The target is a DUF559 domain-containing protein from Gammaproteobacteria.

Target sequence: MSKLEATLELHIRCMKLPKPETEYKFHPSRCWRFDFAWPDRKLAVEVDGGGWSNGRHTRGAGFAEDMRKYNAALIMGWRVYRCDAKLIKSGQAVDEVGELLRD

Starting minibinder sequence: DMNSDFLKVLSEISKDKKNYKKMDKIIDKIPSKDSRKKMKKELKRVEKEQTLEAAYLLYKQYQKLSEEDQKIFMRGIFKLHVEIQ

Predicted structure:
């Protein structure tokens, strides 16, 4: 678990939100995992550790693989919340995840 | 209750004297004057007493805030906690 993931998990506990599954395998045949998941709510969270400096999420094979992963999740009925360091550190990410869990 | 992860975060921040001015500034952002006064009273108690019970009373005062005021305090505390890690 990355430092950002650990921070978000702490915030989830602080706000007394339901405990998520971590590294959740959502696809029957592909090695795709969500960083956090509430399967009973079909809600997932993906932590993007890379700003513009990581680059992989803007172009190339990593970008294409993420696109296929997220489209598959969408087809399977998942809502996927994506967040970066800024959203996590400010507390905005846990606040918005909480809104999604209330639905 | 005393098992709150948020109380634990508050307690960790409260152990270092350098953080009290920062926590005071976080409370300043709360729009309600009455809420600011009550929160600052409890913060001063934590600074003086340095006990889990004092931190718990600060946490209980936080729990009495409106949802909007809680979000302001929570976000400030989360930012401060990340900074001291």
């Amino acid at each position: 678990m990355s430092k950002l993931e650990a921070t978000l998990e702490l915030h989830i506990r602080c706000m007394k939100l339901p405990k998520p599954e971590t590294e959740y395998k959502f696809h029957p045949s592909r090695c795709w995992r969500f960083d956090f998941a509430w399967p009973d709510r079909k809600l997932a969270v993906e932590v993007d550790g890379g700003g513009w400096s990581n680059g992989r999420h803007t172009r190339g094979a990593g970008f294409a693989e993420d696109m296929r992963k997220y489209n598959a999740a969408l087809i399977m009925g998942w809502r996927v919340y994506r967040c970066d360091a800024k959203l996590i550190k400010s507390g905005q990410a846990v606040d918005e995840v909480g809104e999604l869990l209330r639905d | 209750d005393m098992n709150s992860d948020f109380l634990k975060v508050l307690s960790e921040i409260s152990k270092d004297k350098k953080n009290y001015k920062k926590m005071d500034k976080i409370i300043d952002k709360i729009p309600s004057k009455d809420s600011r006064k009550k929160m600052k009273k409890e913060l001063k108690r934590v600074e003086k007493e340095q006990t889990l019970e004092a931190a718990y009373l600060l946490y209980k005062q936080y729990q009495k805030l409106s949802e909007e005021d809680q979000k302001i305090f929570m976000r400030g505390i989360f930012k401060l906690h990340v900074e001291i890690q």

All structures and outcomes here are computed rather than measured, so real binding may differ.

The first design carries p.Ser4Gly and underperforms the starting sequence in silico by a wide margin. Ser4 lies in a binder loop and only grazes the target's Lys16, yet with glycine the binder cannot be placed reliably on the target. So faint a contact hardly explains the loss; glycine's flexibility may instead unsettle the adjoining helix 1. The starting sequence remains the template, meaning the best design so far, on which each new substitution is made.

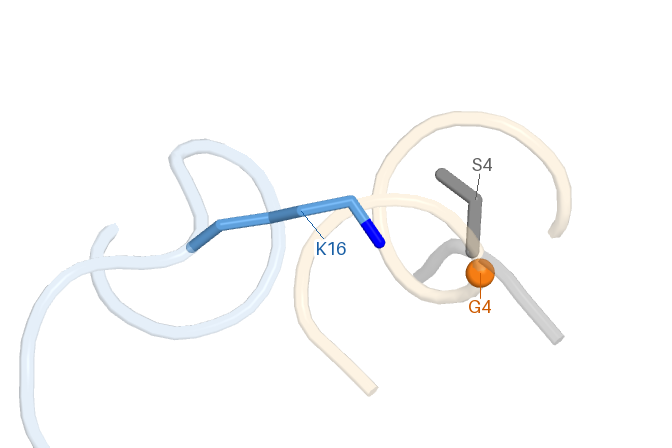
The p.Ser4Gly variant is laid onto the template's pose, with the old side chain in gray, the new residue in orange and the target's Lys16 in blue. Throughout, dashed lines are the polar contacts of just the one model drawn; some don't hold up in repeat predictions, and the text doesn't count them.

The substitution p.Val82Glu is expected to reduce affinity sharply. In the template, Val82 on binder helix 5 rests against the target's Lys89, while the variant has no dependable binding arrangement. Glutamate beside lysine may look attractive, but much of a lysine side chain is hydrocarbon, and a compact nonpolar partner may suit it better here.

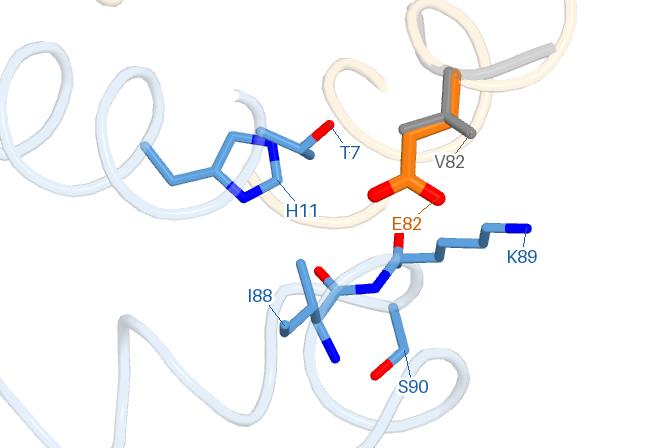
Overlaid on the template's pose, p.Val82Glu appears with target residues Thr7, His11, Ile88, Lys89 and Ser90.

With p.Phe78Ile, the design underperforms heavily in silico. Phe78, also on binder helix 5, lies against His11, Cys14, Met15 and Val94, bridging two helical stretches of the target. With isoleucine, the modelled complex becomes uncertain. Both residues are hydrophobic, which suggests that this patch needs the breadth and flat shape of the ring.

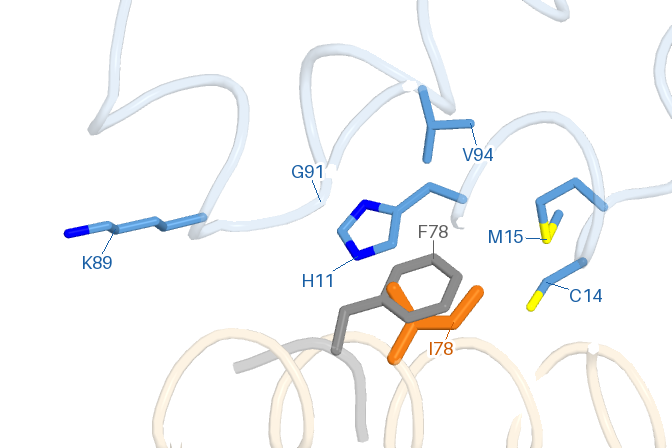
The site of p.Phe78Ile is shown among target residues including His11, Cys14, Met15 and Val94.

Next comes p.Val82Gln, for which a large drop in affinity is predicted. The contact between Val82 and the target's Lys89 gives way to an unresolved placement of the binder. Glutamine is neutral, so negative charge alone cannot account for the results at this position. Both replacements are longer and more polar than valine, and either property could be responsible.

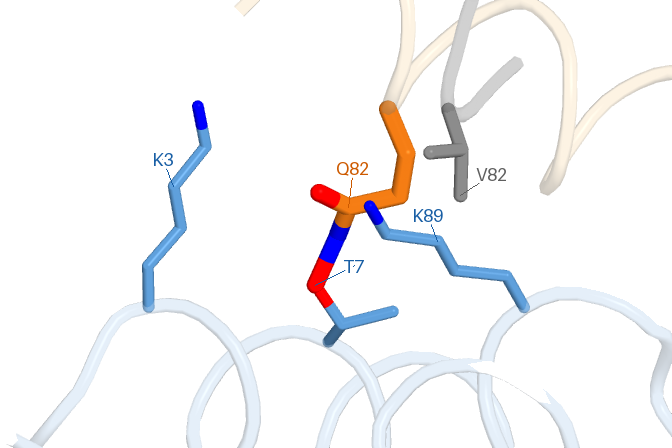
Target residues Lys3, Thr7 and Lys89 are drawn around p.Val82Gln.

The p.Arg75Ser design falls far below the template in silico. From binder helix 5, Arg75 lies along the target's Gly91 and Gln92 and forms a salt bridge, a pairing of opposite charges, with its Asp95. The serine variant yields no trustworthy complex. A short, neutral side chain probably can neither cover that surface nor replace the charge pair.

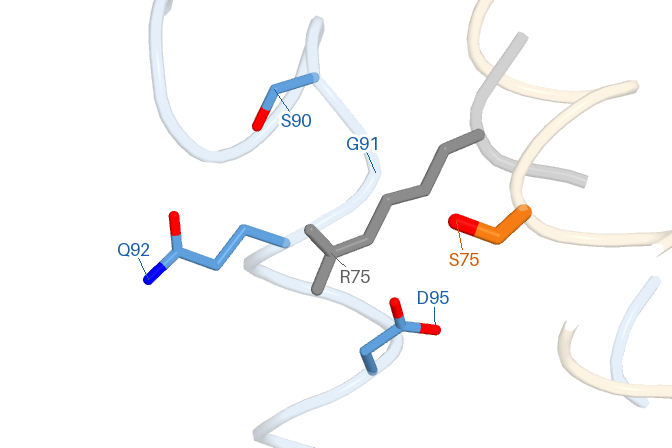
This view shows p.Arg75Ser with the target's Ser90, Gly91, Gln92 and Asp95.

On binder helix 1, p.Asp5Gln is expected to reduce affinity greatly. Asp5 touches the target's Arg13 and Cys14 and forms a salt bridge with that arginine. With glutamine, the prediction does not settle on a binding mode. The substitution both removes a charge and lengthens the side chain, and this design alone cannot tell us which matters.

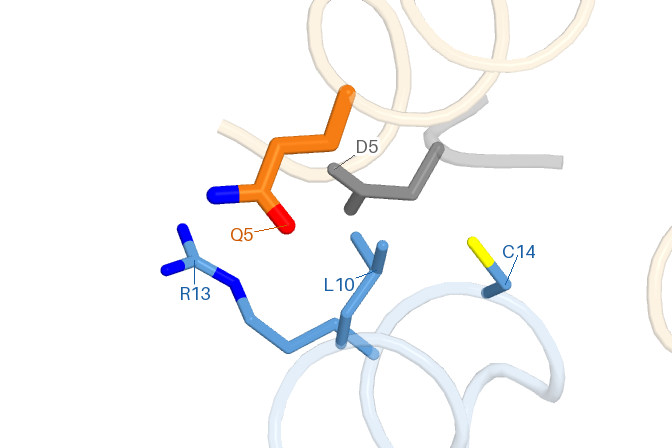
The target's Leu10, Arg13 and Cys14 accompany p.Asp5Gln.

Introducing p.Lys71Val gives a design that strongly underperforms in silico. Lys71, on binder helix 5, offers the target's Asp95 another salt bridge alongside that of Arg75, and the valine variant has no well-defined position on the target. Valine cannot pair with a carboxylate, and its branching close to the backbone is also less favorable in a helix. Both effects may contribute.

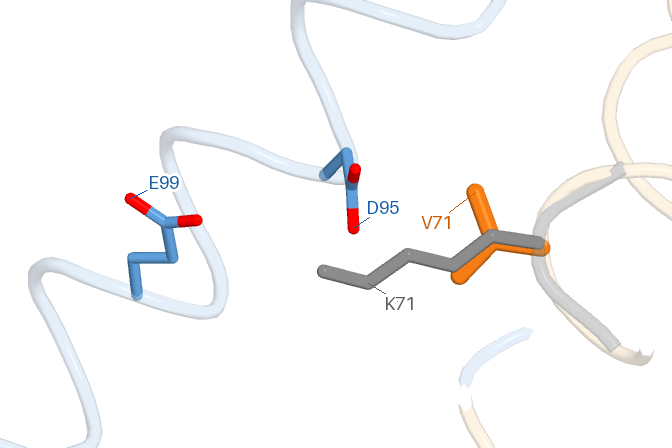
Here p.Lys71Val is superimposed on the template's pose, near target residues Asp95 and Glu99.

For p.Arg75Trp, predicted affinity falls steeply. Arginine's contacts with the target's Gly91, Gln92 and Asp95 have no clear counterpart, because the variant's placement is unreliable. Tryptophan supplies the bulk that serine lacks, but it is rigid and uncharged. Size alone therefore seems insufficient beside this acidic part of the target.

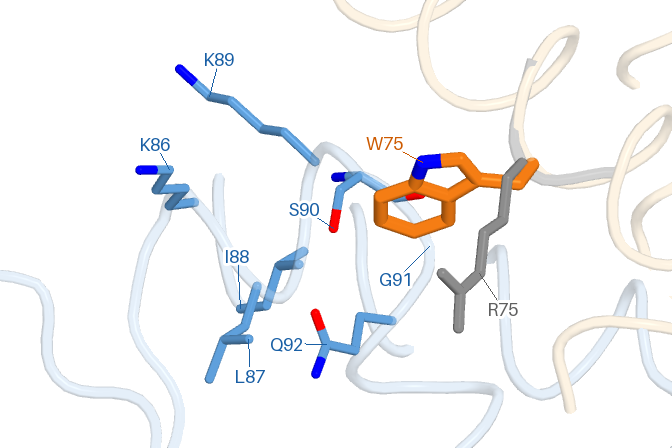
Laid onto the template's pose, p.Arg75Trp is shown with the target stretch from Lys86 to Gln92.

The design with p.Ser4Asn performs about as well as the template in silico. Asparagine brushes the target's Lys16 just as serine does. Elsewhere, binder Lys71 gains a salt bridge with target Glu99, while binder Val9 loses its contact with target Leu10. This loop position accepts either small polar residue, consistent with the idea that glycine's problem is flexibility. The substitution is not carried forward.

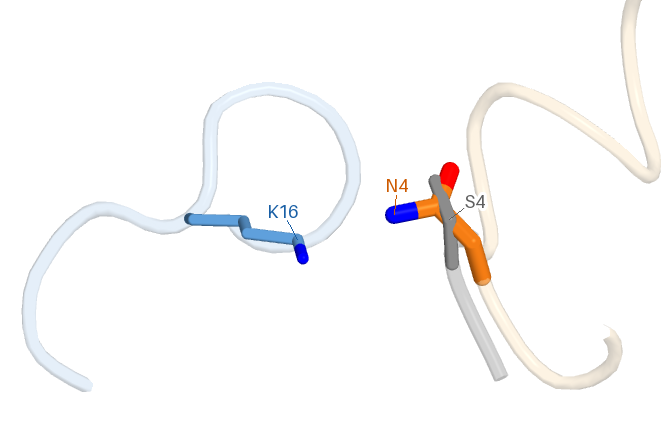
The close-up shows p.Ser4Asn beside the target's Lys16.

A large reduction in affinity is expected from p.Lys71Ile. The lysine that pairs with the target's Asp95 is gone, and no convincing complex emerges. Isoleucine is larger than valine but equally uncharged and similarly branched. Together, the two designs suggest that nonpolar surface is a poor substitute for a long, positive side chain here.

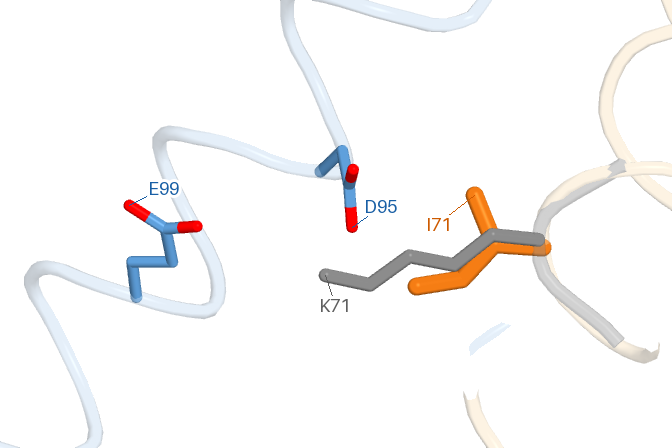
Target residues Asp95 and Glu99 are drawn with p.Lys71Ile, overlaid on the template's pose.

With p.Tyr20Phe, the design outperforms the template in silico. Position 20 is on binder helix 2, and neither residue makes a lasting contact with the target. At the interface, binder Arg75 now nestles against target Asp95 in addition to pairing with its charge. Removing the tyrosine hydroxyl might improve the binder's own packing, but the contacts do not establish a cause. This design becomes the template.

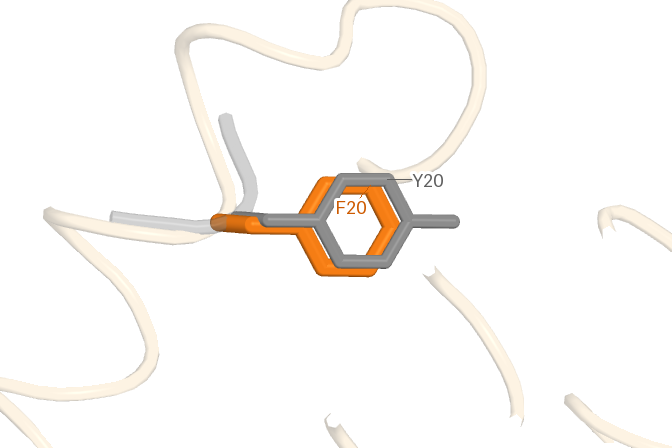
The site of p.Tyr20Phe is shown, with no target residue near enough to draw.

On the template carrying Phe20, p.Val82Gln underperforms by a wide margin in silico. Valine still leans on the target's Lys89, and glutamine again leaves the binding geometry in doubt. Seeing the same result in two backgrounds strengthens the inference that this position prefers a compact nonpolar residue.

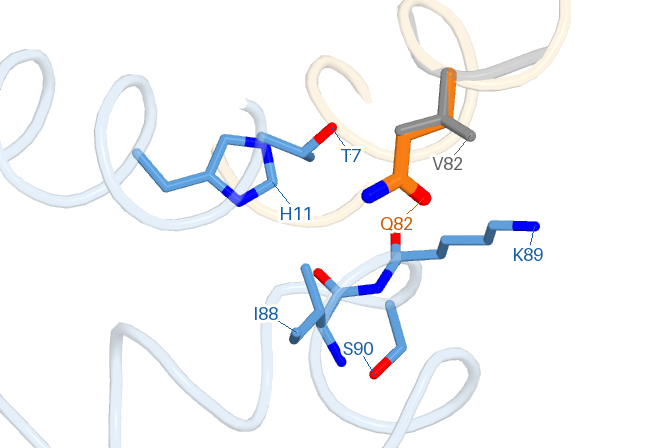
Placed on the template's pose, p.Val82Gln appears with the target's Thr7, His11, Ile88, Lys89 and Ser90.

The substitution p.Ile72Val is expected to enhance affinity. Although it sits on binder helix 5 directly after Lys71, position 72 has no persistent contact with the target before or after the change, so the contacts do not explain the gain. Trimming one carbon could alter how this helix sits against the rest of the binder. Val72 joins Phe20 in the template.

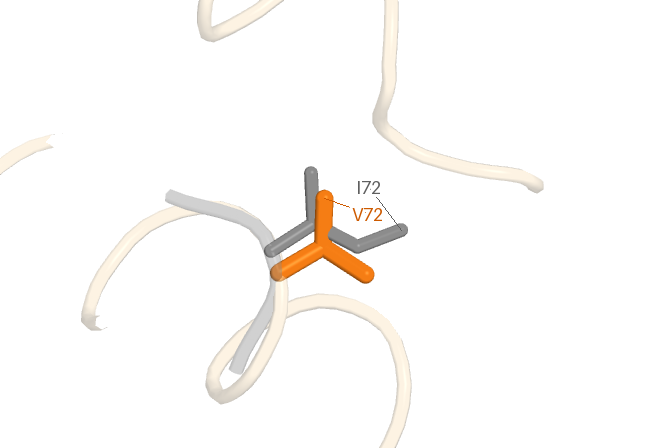
This view of p.Ile72Val has no target residue within drawing distance.

In silico, p.Arg75Lys falls far short of the new template. Arginine covers the target's Gly91 and Gln92 while pairing with Asp95, whereas the lysine variant cannot be positioned with confidence despite keeping the charge. Taken with serine and tryptophan, this points to a need for arginine itself, perhaps for its reach and its flat guanidinium group, which can donate several hydrogen bonds.

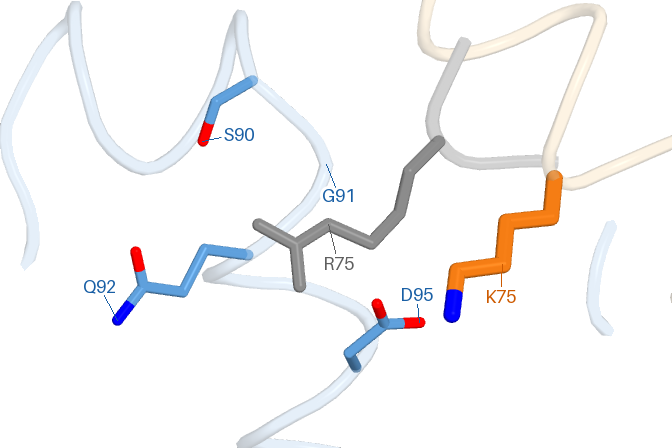
The target's Ser90, Gly91, Gln92 and Asp95 are shown around p.Arg75Lys.

The p.Met74Arg design outperforms the template in silico. Met74, on binder helix 5, touches the target's Met15. Arginine keeps that contact and adds a salt bridge to the target's Asp95, although binder Phe78 loses its own contact with Met15. Arginine's hydrocarbon stem plausibly stands in for methionine while its charged tip reaches the acid. Arg74 is carried forward with Phe20 and Val72.

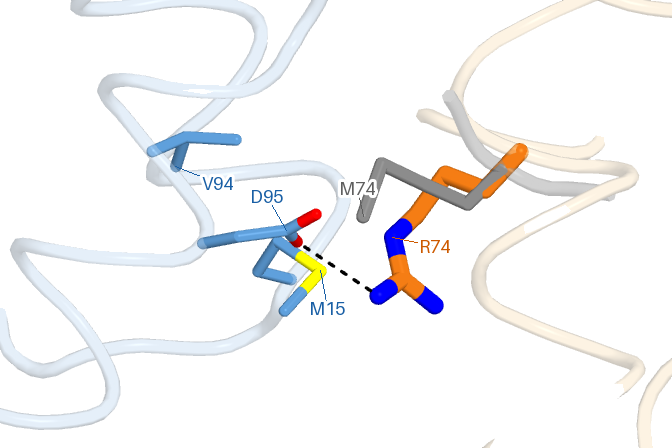
Here p.Met74Arg is drawn with target residues Met15, Val94 and Asp95.

Made on this updated template, p.Phe78Ile is expected to reduce affinity severely. The ring now lies against the target's His11, Cys14 and Val94, and isoleucine once more gives no credible bound arrangement. The added salt bridge at position 74 apparently cannot make up for losing the aromatic side chain.

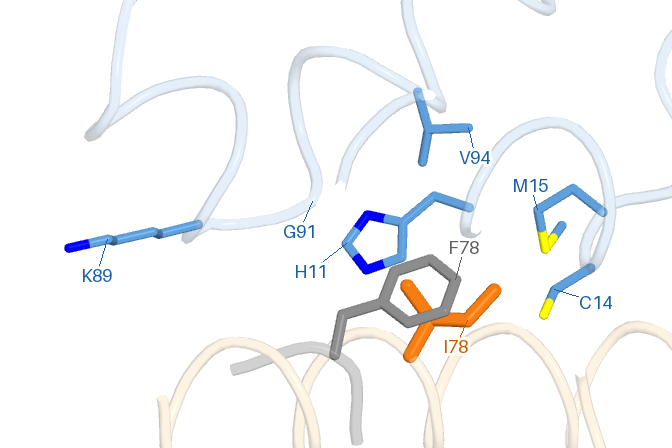
Target residues including His11, Cys14, Met15 and Val94 surround p.Phe78Ile.

With p.Arg74Gln, the design greatly underperforms in silico. Arg74 engages both Met15 and Asp95 of the target, while the glutamine variant's placement is uncertain. Charge is unlikely to be the whole explanation, since neutral methionine supports a modelled complex in earlier templates. Glutamine may fall short because it offers neither methionine's nonpolar surface nor arginine's charge and reach.

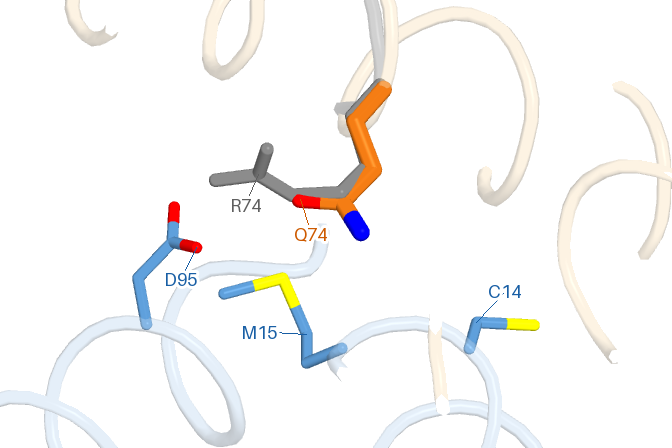
The p.Arg74Gln variant is set onto the template's pose beside the target's Cys14, Met15 and Asp95.

The substitution p.Asp5Ala is expected to leave affinity roughly unchanged. Alanine keeps the contacts with the target's Arg13 and Cys14 but gives up the salt bridge, while binder Tyr59 gains a hydrogen bond to target Lys16. The salt bridge thus seems dispensable, or is offset by the new bond. Glutamine's earlier result may owe more to its length than to lost charge, though it comes from a different template. Asp5 stays in place.

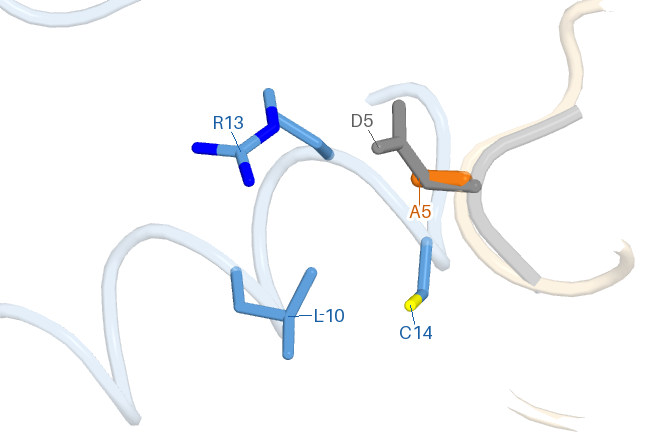
The close-up places p.Asp5Ala beside target residues Leu10, Arg13 and Cys14.

The best design overall combines p.Tyr20Phe, p.Ile72Val and p.Met74Arg. It far outperforms the starting sequence in silico, and its interface is predicted with confidence.

Final minibinder sequence: DMNSDFLKVLSEISKDKKNFKKMDKIIDKIPSKDSRKKMKKELKRVEKEQTLEAAYLLYKQYQKLSEEDQKVFRRGIFKLHVEIQ

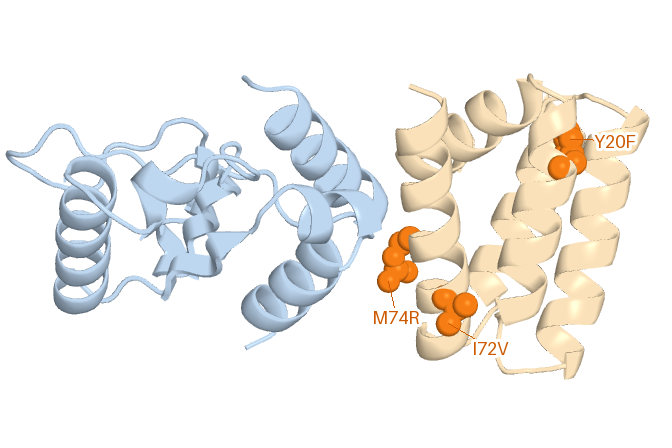
The whole final complex shows the target in pale blue and the binder in pale orange, with the substituted side chains Phe20, Val72 and Arg74 as orange spheres.

The predictions favor a binder whose helix 5 presents long, positive side chains to the target's Asp95. Arg74 and Arg75 both form salt bridges with it, with Arg74 also touching target Met15 and Arg75 covering target Gly91 and Gln92. Binder Lys71 lies against Asp95 too, though without a salt bridge in the final model. Further along the helix, the predictions favor the aromatic Phe78 against the target's His11, Cys14 and Val94, and the compact, nonpolar Val82 against its Lys89. On helix 1, a short residue at position 5, aspartate or alanine, suits the target's Arg13 and Cys14. Binder Phe6, Val9 and Lys79 meet target Cys14, Leu10 and Ser90 respectively, but their preferences are untested. Away from the interface, Phe20 and Val72 are favored for reasons the contacts leave open.

The predictions argue against glycine at binder position 4, glutamine at 5 or 74, valine or isoleucine at 71, isoleucine at 78, and longer polar residues at 82. At position 75 they favor arginine over every replacement tried, even the similarly charged lysine.